# Mutating a minibinder against a PD-(D/E)XK nuclease superfamily protein

Target, a PD-(D/E)XK nuclease superfamily protein or one domain of it: MIKPKPDFEYMSELLHELFNRDSLQSAFNVITDQEITGWEIWFQIEFARFLAEHSSEPEWHREQSLEFDYRMEKQRYFFKPDFIIRKKHWVLDRYVALEIKQHLQQGNCISNMVADLAKVAKVRKSELDLRSFWALGIFQTDDSTDAAELIESKLTNSGQFYYESRTKVAAIPGTAFSYALF

Starting minibinder, 72 residues: SEEEKDRMEDSLERAMERGDITNDQANAIAKAFKGLLSGRDVPESAIQASLSVLRSRGQTEAYELFKEVASR

Computed backbone of the complex, before any changes:
């Protein structure tokens, strides 16, 4: 799957701004302090609100079904990414798709992200007409294991390409969480 | 440099998309190239295997970049 530099830069910019918001950081600390689970949908709603208010005025849709053809089986399948996003002035009807995963254990989160990317790799690009496809993972920071090394090993072991220049790992400031985009 | 890494990775991804190289070949070449850029000892066999794949599959620009970095 092609990973254009402009798409990576835009997604990275959005995520950097999102995760630097004091209100979001405070919420992650409540999650840690109270051992809250099941916050995945809450995060998606916060991201939707951020996109709706963002100065770049992106077009975005949550949980929009996309049809694709799994050619080896000659069946129609539907793919529903958590988000599709189009930066203002990009070619109309061309979107970045984003799948969001969260898990306290970074290895499990990265495995789920790699699985999401493997699913899309079976789809011909022209049939979905997406600019690119990305996975966002939010996981508890684990200083004993390098997340980038896990991403590389899990991608390559699954037969996928590790595009290091299109991989982002960053801590969420002031919280026990980190995120990765690839 | 980071620019050279990006250029190599972009070349390899485009080659995979065209079907000119496999994902395993691309990962092996990218790993060897990254090692060379970081100044690590990359096995001569990995360097020659990478150059061989790039040359035999018509990846001229990637071949020349890899060869240039390997000669430093």
């Amino acid at each position: 799957m092609i990973k254009p530099k402009p798409d990576f830069e835009y997604m990275s910019e959005l995520l950097h701004e999102l995760f630097n918001r004091d209100s979001l950081q405070s919420a992650f600390n409540v999650i840690t302090d109270q051992e809250i689970t099941g916050w995945e949908i809450w995060f998606q709603i916060e991201f939707a609100r951020f996109l709706a208010e963002h100065s770049s005025e992106p077009e975005w849709h949550r949980e929009q079904s996309l049809e694709f053809d799994y050619r080896m089986e000659k069946q129609r399948y539907f793919f529903k990414p958590d988000f599709i996003i189009r930066k203002k002035h990009w070619v109309l009807d061309r979107y970045v798709a984003l799948e969001i995963k969260q898990h306290l254990q970074q290895g499990n989160c990265i495995s789920n992200m790699v699985a999401d990317l493997a699913k899309v790799a079976k789809v011909r690009k022209s049939e979905l007409d997406l600019r690119s496809f990305w996975a966002l993972g939010i996981f508890q920071t684990d200083d004993s294991t390098d997340a980038a090394e896990l991403i590389e090993s899990k991608l390559t072991n699954s037969g996928q390409f590790y595009y290091e220049s299109r991989t982002k790992v960053a801590a969420i400031p002031g919280t026990a969480f980190s995120y990765a985009l690839f | 440099s980071e620019e050279e890494k990006d250029r190599m990775e972009d070349s390899l991804e485009r080659a995979m998309e065209r079907g000119d190289i496999t994902n395993d070949q691309a990962n092996a070449i990218a790993k060897a190239f990254k090692g060379l850029l970081s100044g690590r000892d990359v096995p001569e066999s990995a360097i020659q295997a990478s150059l061989s794949v790039l040359r035999s599959r018509g990846q001229t620009e990637a071949y020349e970049l890899f060869k240039e970095v390997a000669s430093r």

The site centers on a target loop running from G159 to R166, which includes aromatic F161, Y162 and Y163, followed by polar E164, S165 and R166. Nearby are the target's N-terminal residues and its helical E152 and T156. The binder meets this surface with helices 1 and 2.

Every structure here, and every gain, loss or lack of change, is a computational estimate rather than a measurement. All mutations are in the binder, and each variant is made from, and compared with, the best design so far.

## 1. What does K34->I do?

Result: Predicted binding is greatly reduced. On binder helix 2, K34 forms a salt bridge with target E164. Isoleucine cannot pair with a carboxylate, which may be why the variant has no reliable placement on the target. Lysine stays.

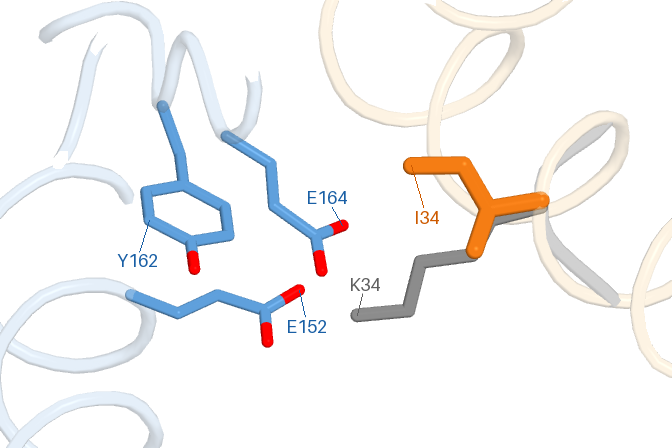
K34->I laid onto the earlier design's pose, with the old side chain in gray, the new one in orange, and target E152, Y162 and E164 in blue. Only one of the repeated predictions is pictured each time, with dashes for its possible hydrogen bonds; the discussion ignores those that don't recur across predictions.

## 2. How does D6->I fare?

Result: The calculation disfavors it. On helix 1, D6 rests against target S165 and pairs with target R166, whereas isoleucine only grazes them. Binder D10 picks up a salt bridge to that arginine, but hydrogen bonds to target Y163 and K3 disappear, as does the packing of binder E9 on target F161. These wider losses may contribute, and the mutation is set aside.

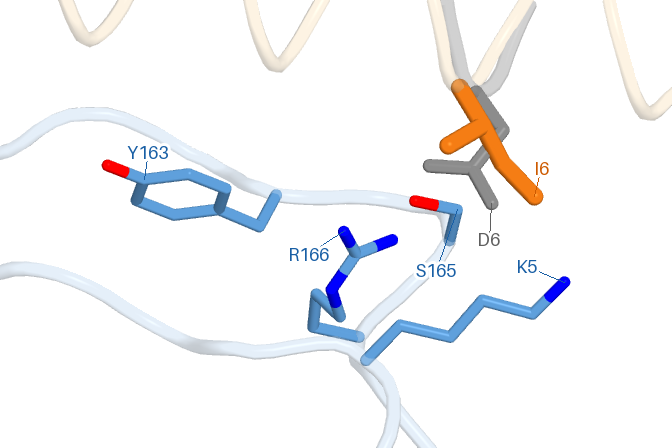
D6->I beside target K5, Y163, S165 and R166.

## 3. What happens with K5->D?

Result: Predicted affinity decreases sharply. Binder K5, on helix 1, lies against target E164 and forms a salt bridge with it. Aspartate probably turns that attraction into repulsion, and no dependable binding mode emerges. K5 is kept.

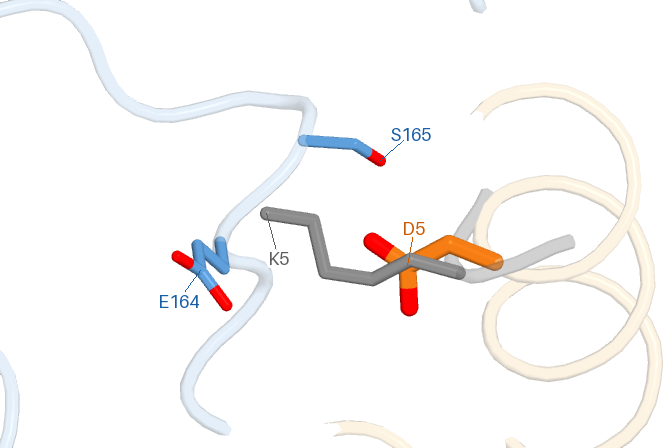
Binder K5->D with target E164 and S165.

## 4. What is the effect of E2->Y/N23->V?

Result: Predicted binding is improved, and both mutations are carried forward. On helix 1, E2 has no lasting target contact, while tyrosine packs against target S165 and hydrogen-bonds to its backbone. Binder D6 also gains a hydrogen bond to that serine. On helix 2, valine trades the hydrogen bond from N23 to the target G159 backbone for packing against target Q160 and F161. Added packing at either end of the loop could explain the gain.

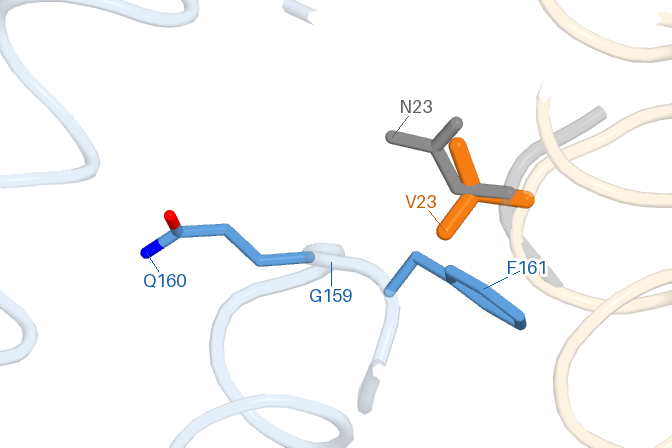
N23->V beside target G159, Q160 and F161.

## 5. How does K34->R compare?

Result: Predicted affinity increases, making this the best design so far. Binder K34 by now pairs with both target E152 and E164. Arginine keeps those salt bridges and the packing on E164, and also lies against target Y162. Its flat guanidinium group plausibly suits a spot where acids flank an aromatic ring.

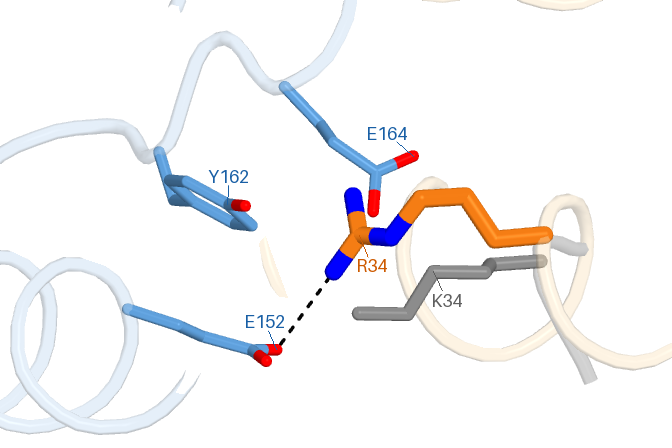
K34->R among target E152, Y162 and E164.

## 6. What does L12->V do?

Result: Predicted binding is essentially unchanged, so leucine stays. Either side chain reaches target F161 from helix 1. Binder E13 gains contact with that ring as binder E9 loses it, and binder D10 gives up its salt bridge to target R166. A smaller aliphatic residue appears adequate here.

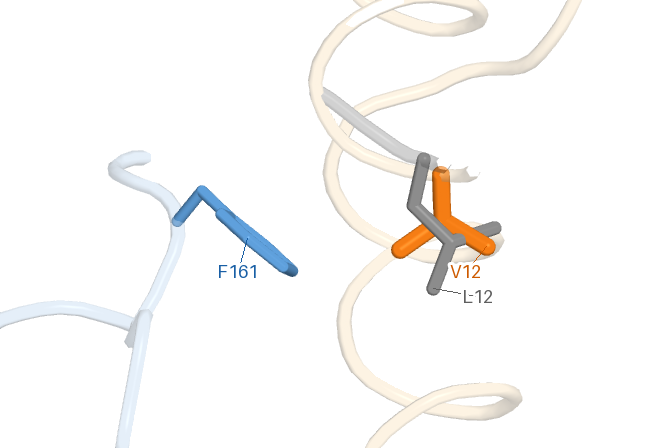
L12->V next to target F161.

## 7. What follows from E9->V?

Result: The calculation strongly disfavors it. From helix 1, E9 packs along target F161, Y163 and E164, and hydrogen-bonds to the target backbone at E164 and S165 and to the S165 side chain. Valine retains only the contact with Y163. The lost hydrogen bonds seem to outweigh both the relief of like-charge repulsion with target E164 and a new hydrogen bond from binder E13 to target Y163. E9 is retained.

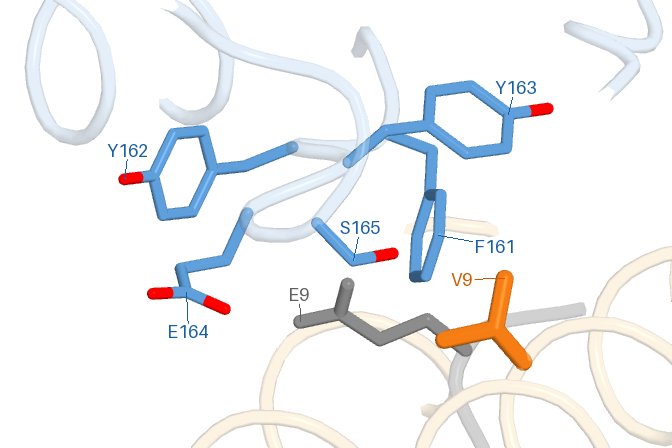
E9->V along target F161, Y162, Y163, E164 and S165.

## 8. How does A26->S/R34->K fare?

Result: Predicted binding is reduced, and neither mutation is kept. Serine at helix 2 position 26 still touches target F161, but brings a polar hydroxyl near the ring. Lysine at 34 holds target E164 while losing arginine's contacts with target E152 and Y162. Binder D10 also loses its bridge to target R166, though binder D6 gains one to target K5. The decline agrees with the earlier preference for arginine, but serine's share is unknown.

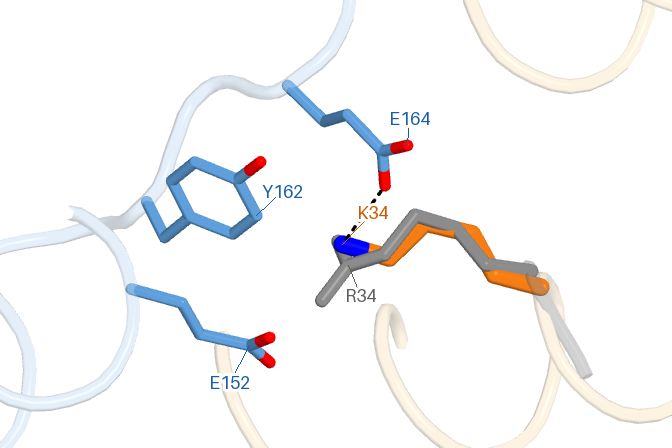
R34->K with target E152, Y162 and E164.

## 9. What happens with E13->R?

Result: Predicted affinity stays about level. On helix 1, glutamate and arginine both lie against target I2 and Y163. Tolerance of a charge reversal suggests that packing by the long side chain matters more than the charge at its tip. E13 remains.

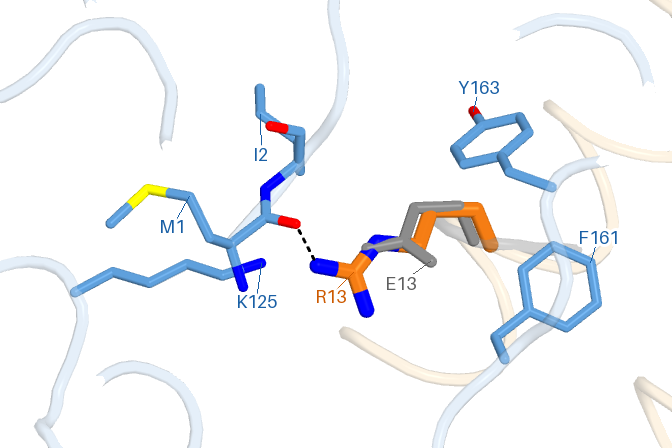
E13->R with target M1, I2, K125, F161 and Y163.

## 10. What is the effect of K5->S/N27->L?

Result: Predicted affinity decreases steeply, and the binder can no longer be placed with confidence. Serine removes the salt bridge from binder K5 to target E164. On helix 2, N27 packs against target T156 and F161 and hydrogen-bonds to the backbone of target Q160 and Y162, bonds a leucine side chain cannot make. Either loss could be responsible, and both mutations are dropped.

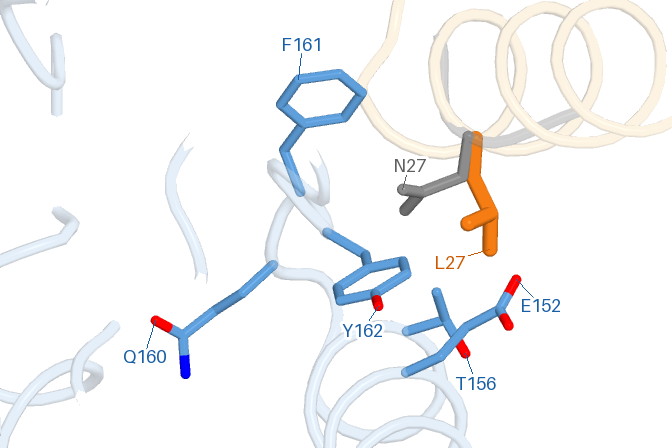
N27->L laid onto the earlier design's pose, with target E152, T156, Q160, F161 and Y162.

## 11. How does D6->Y/E13->M compare?

Result: The calculation shows no clear preference, so neither is adopted. Tyrosine gives up aspartate's salt bridge to target R166, but packs against target K5, S165 and R166 and makes a backbone hydrogen bond to the arginine. Binder E9 now pairs with that arginine and stops packing on target E164. Methionine adds target M1 and F161 to the contacts at position 13. The added contacts alone do not explain the level outcome.

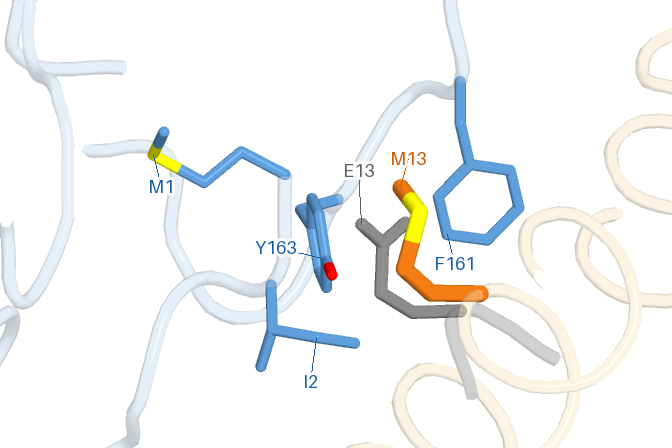
E13->M among target M1, I2, F161 and Y163.

## 12. What does D6->I do in the current design?

Result: Predicted binding is improved, and I6 joins the best design so far. Isoleucine loses aspartate's salt bridge but this time packs against target K5, S165 and R166. New salt bridges link binder E3 to target K5 and binder E9 to target R166, and binder E13 hydrogen-bonds to target Y163. Binder K5 and E9 cease packing on target E164.

The same mutation is disfavored in variant 2, which lacks Y2, V23 and R34. Those residues may seat the binder so that isoleucine fits while neighboring acids satisfy the target's positive charges.

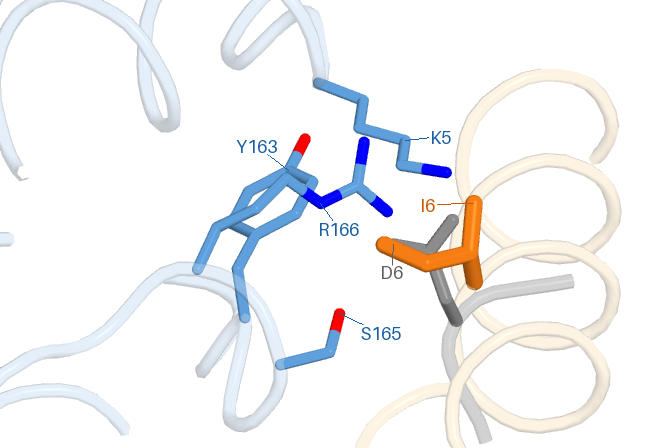
D6->I with target K5, Y163, S165 and R166.

## 13. What follows from E3->M?

Result: Predicted binding is about the same. On helix 1, E3 forms a salt bridge with target K5, while methionine packs against that lysine. The two interactions seem roughly interchangeable, and E3 stays.

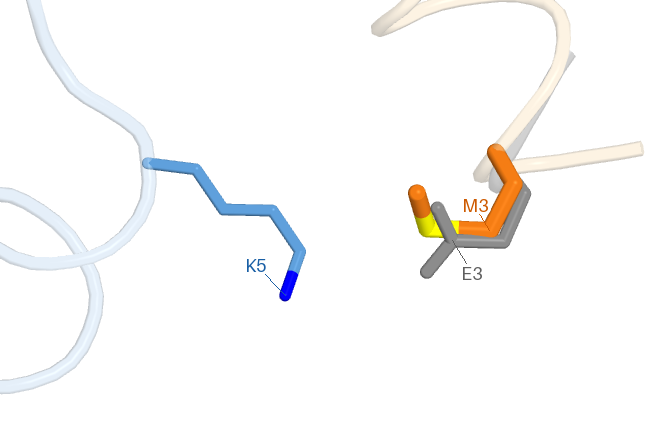
E3->M next to target K5.

## 14. How does I6->V fare?

Result: Predicted affinity hardly moves. Valine, one carbon smaller, loses isoleucine's contact with target K5 and only brushes target S165 and R166. Close packing at this position is therefore unlikely to be the whole reason for the gain in variant 12. I6 is kept.

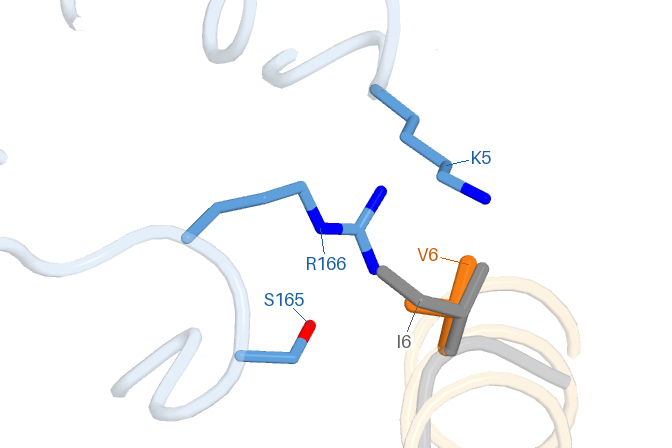
I6->V beside target K5, S165 and R166.

## 15. What happens with Y2->E/A26->S?

Result: The pair is disfavored by the calculation and is not kept. Glutamate makes only glancing contact with target S165, losing tyrosine's packing and hydrogen bond, and binder I6 loses its packing on target S165 and R166. Serine at 26 again touches target F161. Both variants containing S26 also reverse a previously adopted mutation, so its own effect remains unresolved.

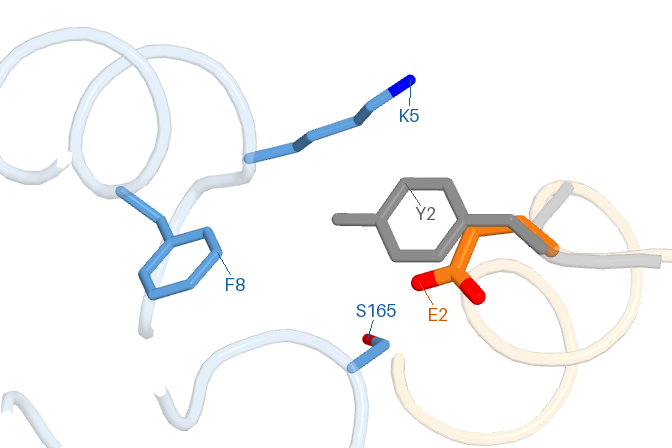
Y2->E with target K5, F8 and S165.

## 16. What is the effect of E13->V/A26->M?

Result: Predicted binding is greatly reduced. Binder E13 here packs against target M1, I2 and Y163, with hydrogen bonds to the I2 backbone and to Y163. Valine reaches only target F161 and Y163. Methionine at 26 touches F161 as alanine does, but its bulk may shift the binder. Despite new contacts with target Y163 and E164, binder Y2 loses target S165 and binder E3 loses target K5. Neither mutation can be blamed alone, and neither is kept.

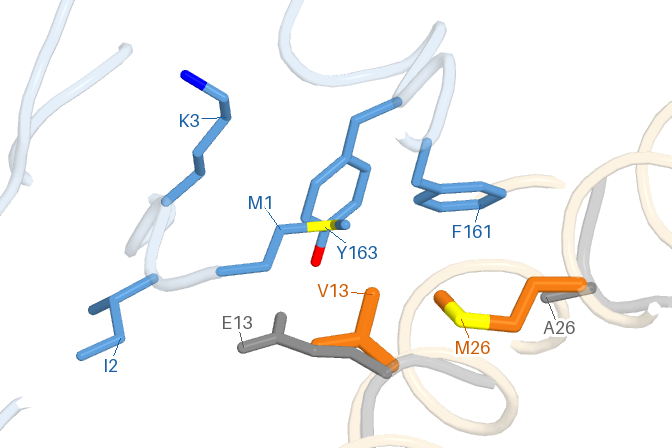
E13->V/A26->M with target M1, I2, K3, F161 and Y163.

## 17. How does E9->H/L12->F compare?

Result: The calculation heavily disfavors the pair, and it is set aside. Histidine lies against target Y163 and E164 but lacks glutamate's hydrogen bonds to the loop and its salt bridge to target R166. Phenylalanine at 12 keeps contact with target F161, while binder Y2 and E3 lose their target partners. The loss of E9 is a likely cause given variant 7, although the larger ring at 12 may also matter.

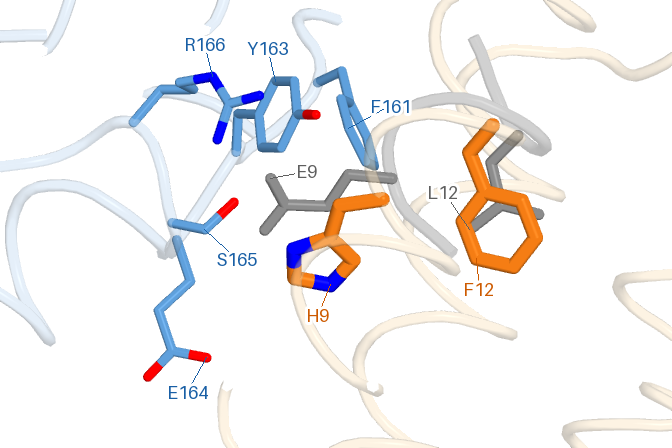
E9->H/L12->F with target F161, Y163, E164, S165 and R166.

## What does this target want from a binder?

The best design overall carries E2->Y/D6->I/N23->V/K34->R. Its predicted binding is much improved over the start, and its interface is modelled with confidence.

Final sequence: SYEEKIRMEDSLERAMERGDITVDQANAIAKAFRGLLSGRDVPESAIQASLSVLRSRGQTEAYELFKEVASR

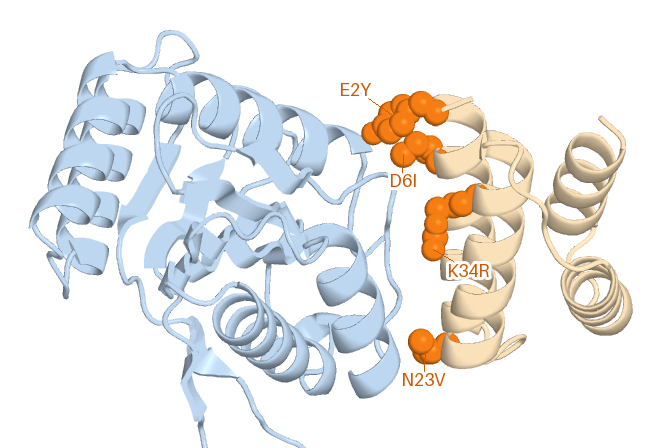
The whole final complex, with the target in pale blue, the binder in pale orange, and side chains that differ from the start as orange spheres.

The predictions favor a binder that hydrogen-bonds to the target loop's backbone while surrounding target F161 with nonpolar side chains. Binder E9 has the clearest support as a hydrogen-bonding anchor. Binder N27 plays a similar structural role, though it is never changed alone. Binder L12, M16, V23, A26 and A30 gather around the ring, with valine also tolerated at 12.

Near target E164 and E152, the calculation favors positive charge: lysine at binder position 5 and arginine at 34, which also reaches target Y162. By target S165 and R166, it favors tyrosine at binder position 2, adopted together with V23, and isoleucine or valine at 6 once the other adopted mutations are present. Position 3 accepts glutamate or methionine, and position 13 accepts long side chains of either charge.

The predictions argue against replacing E9, putting an acid at position 5 or removing the charge at 34. Paired mutations also suggest caution with leucine at 27, valine at 13, and serine or methionine at 26.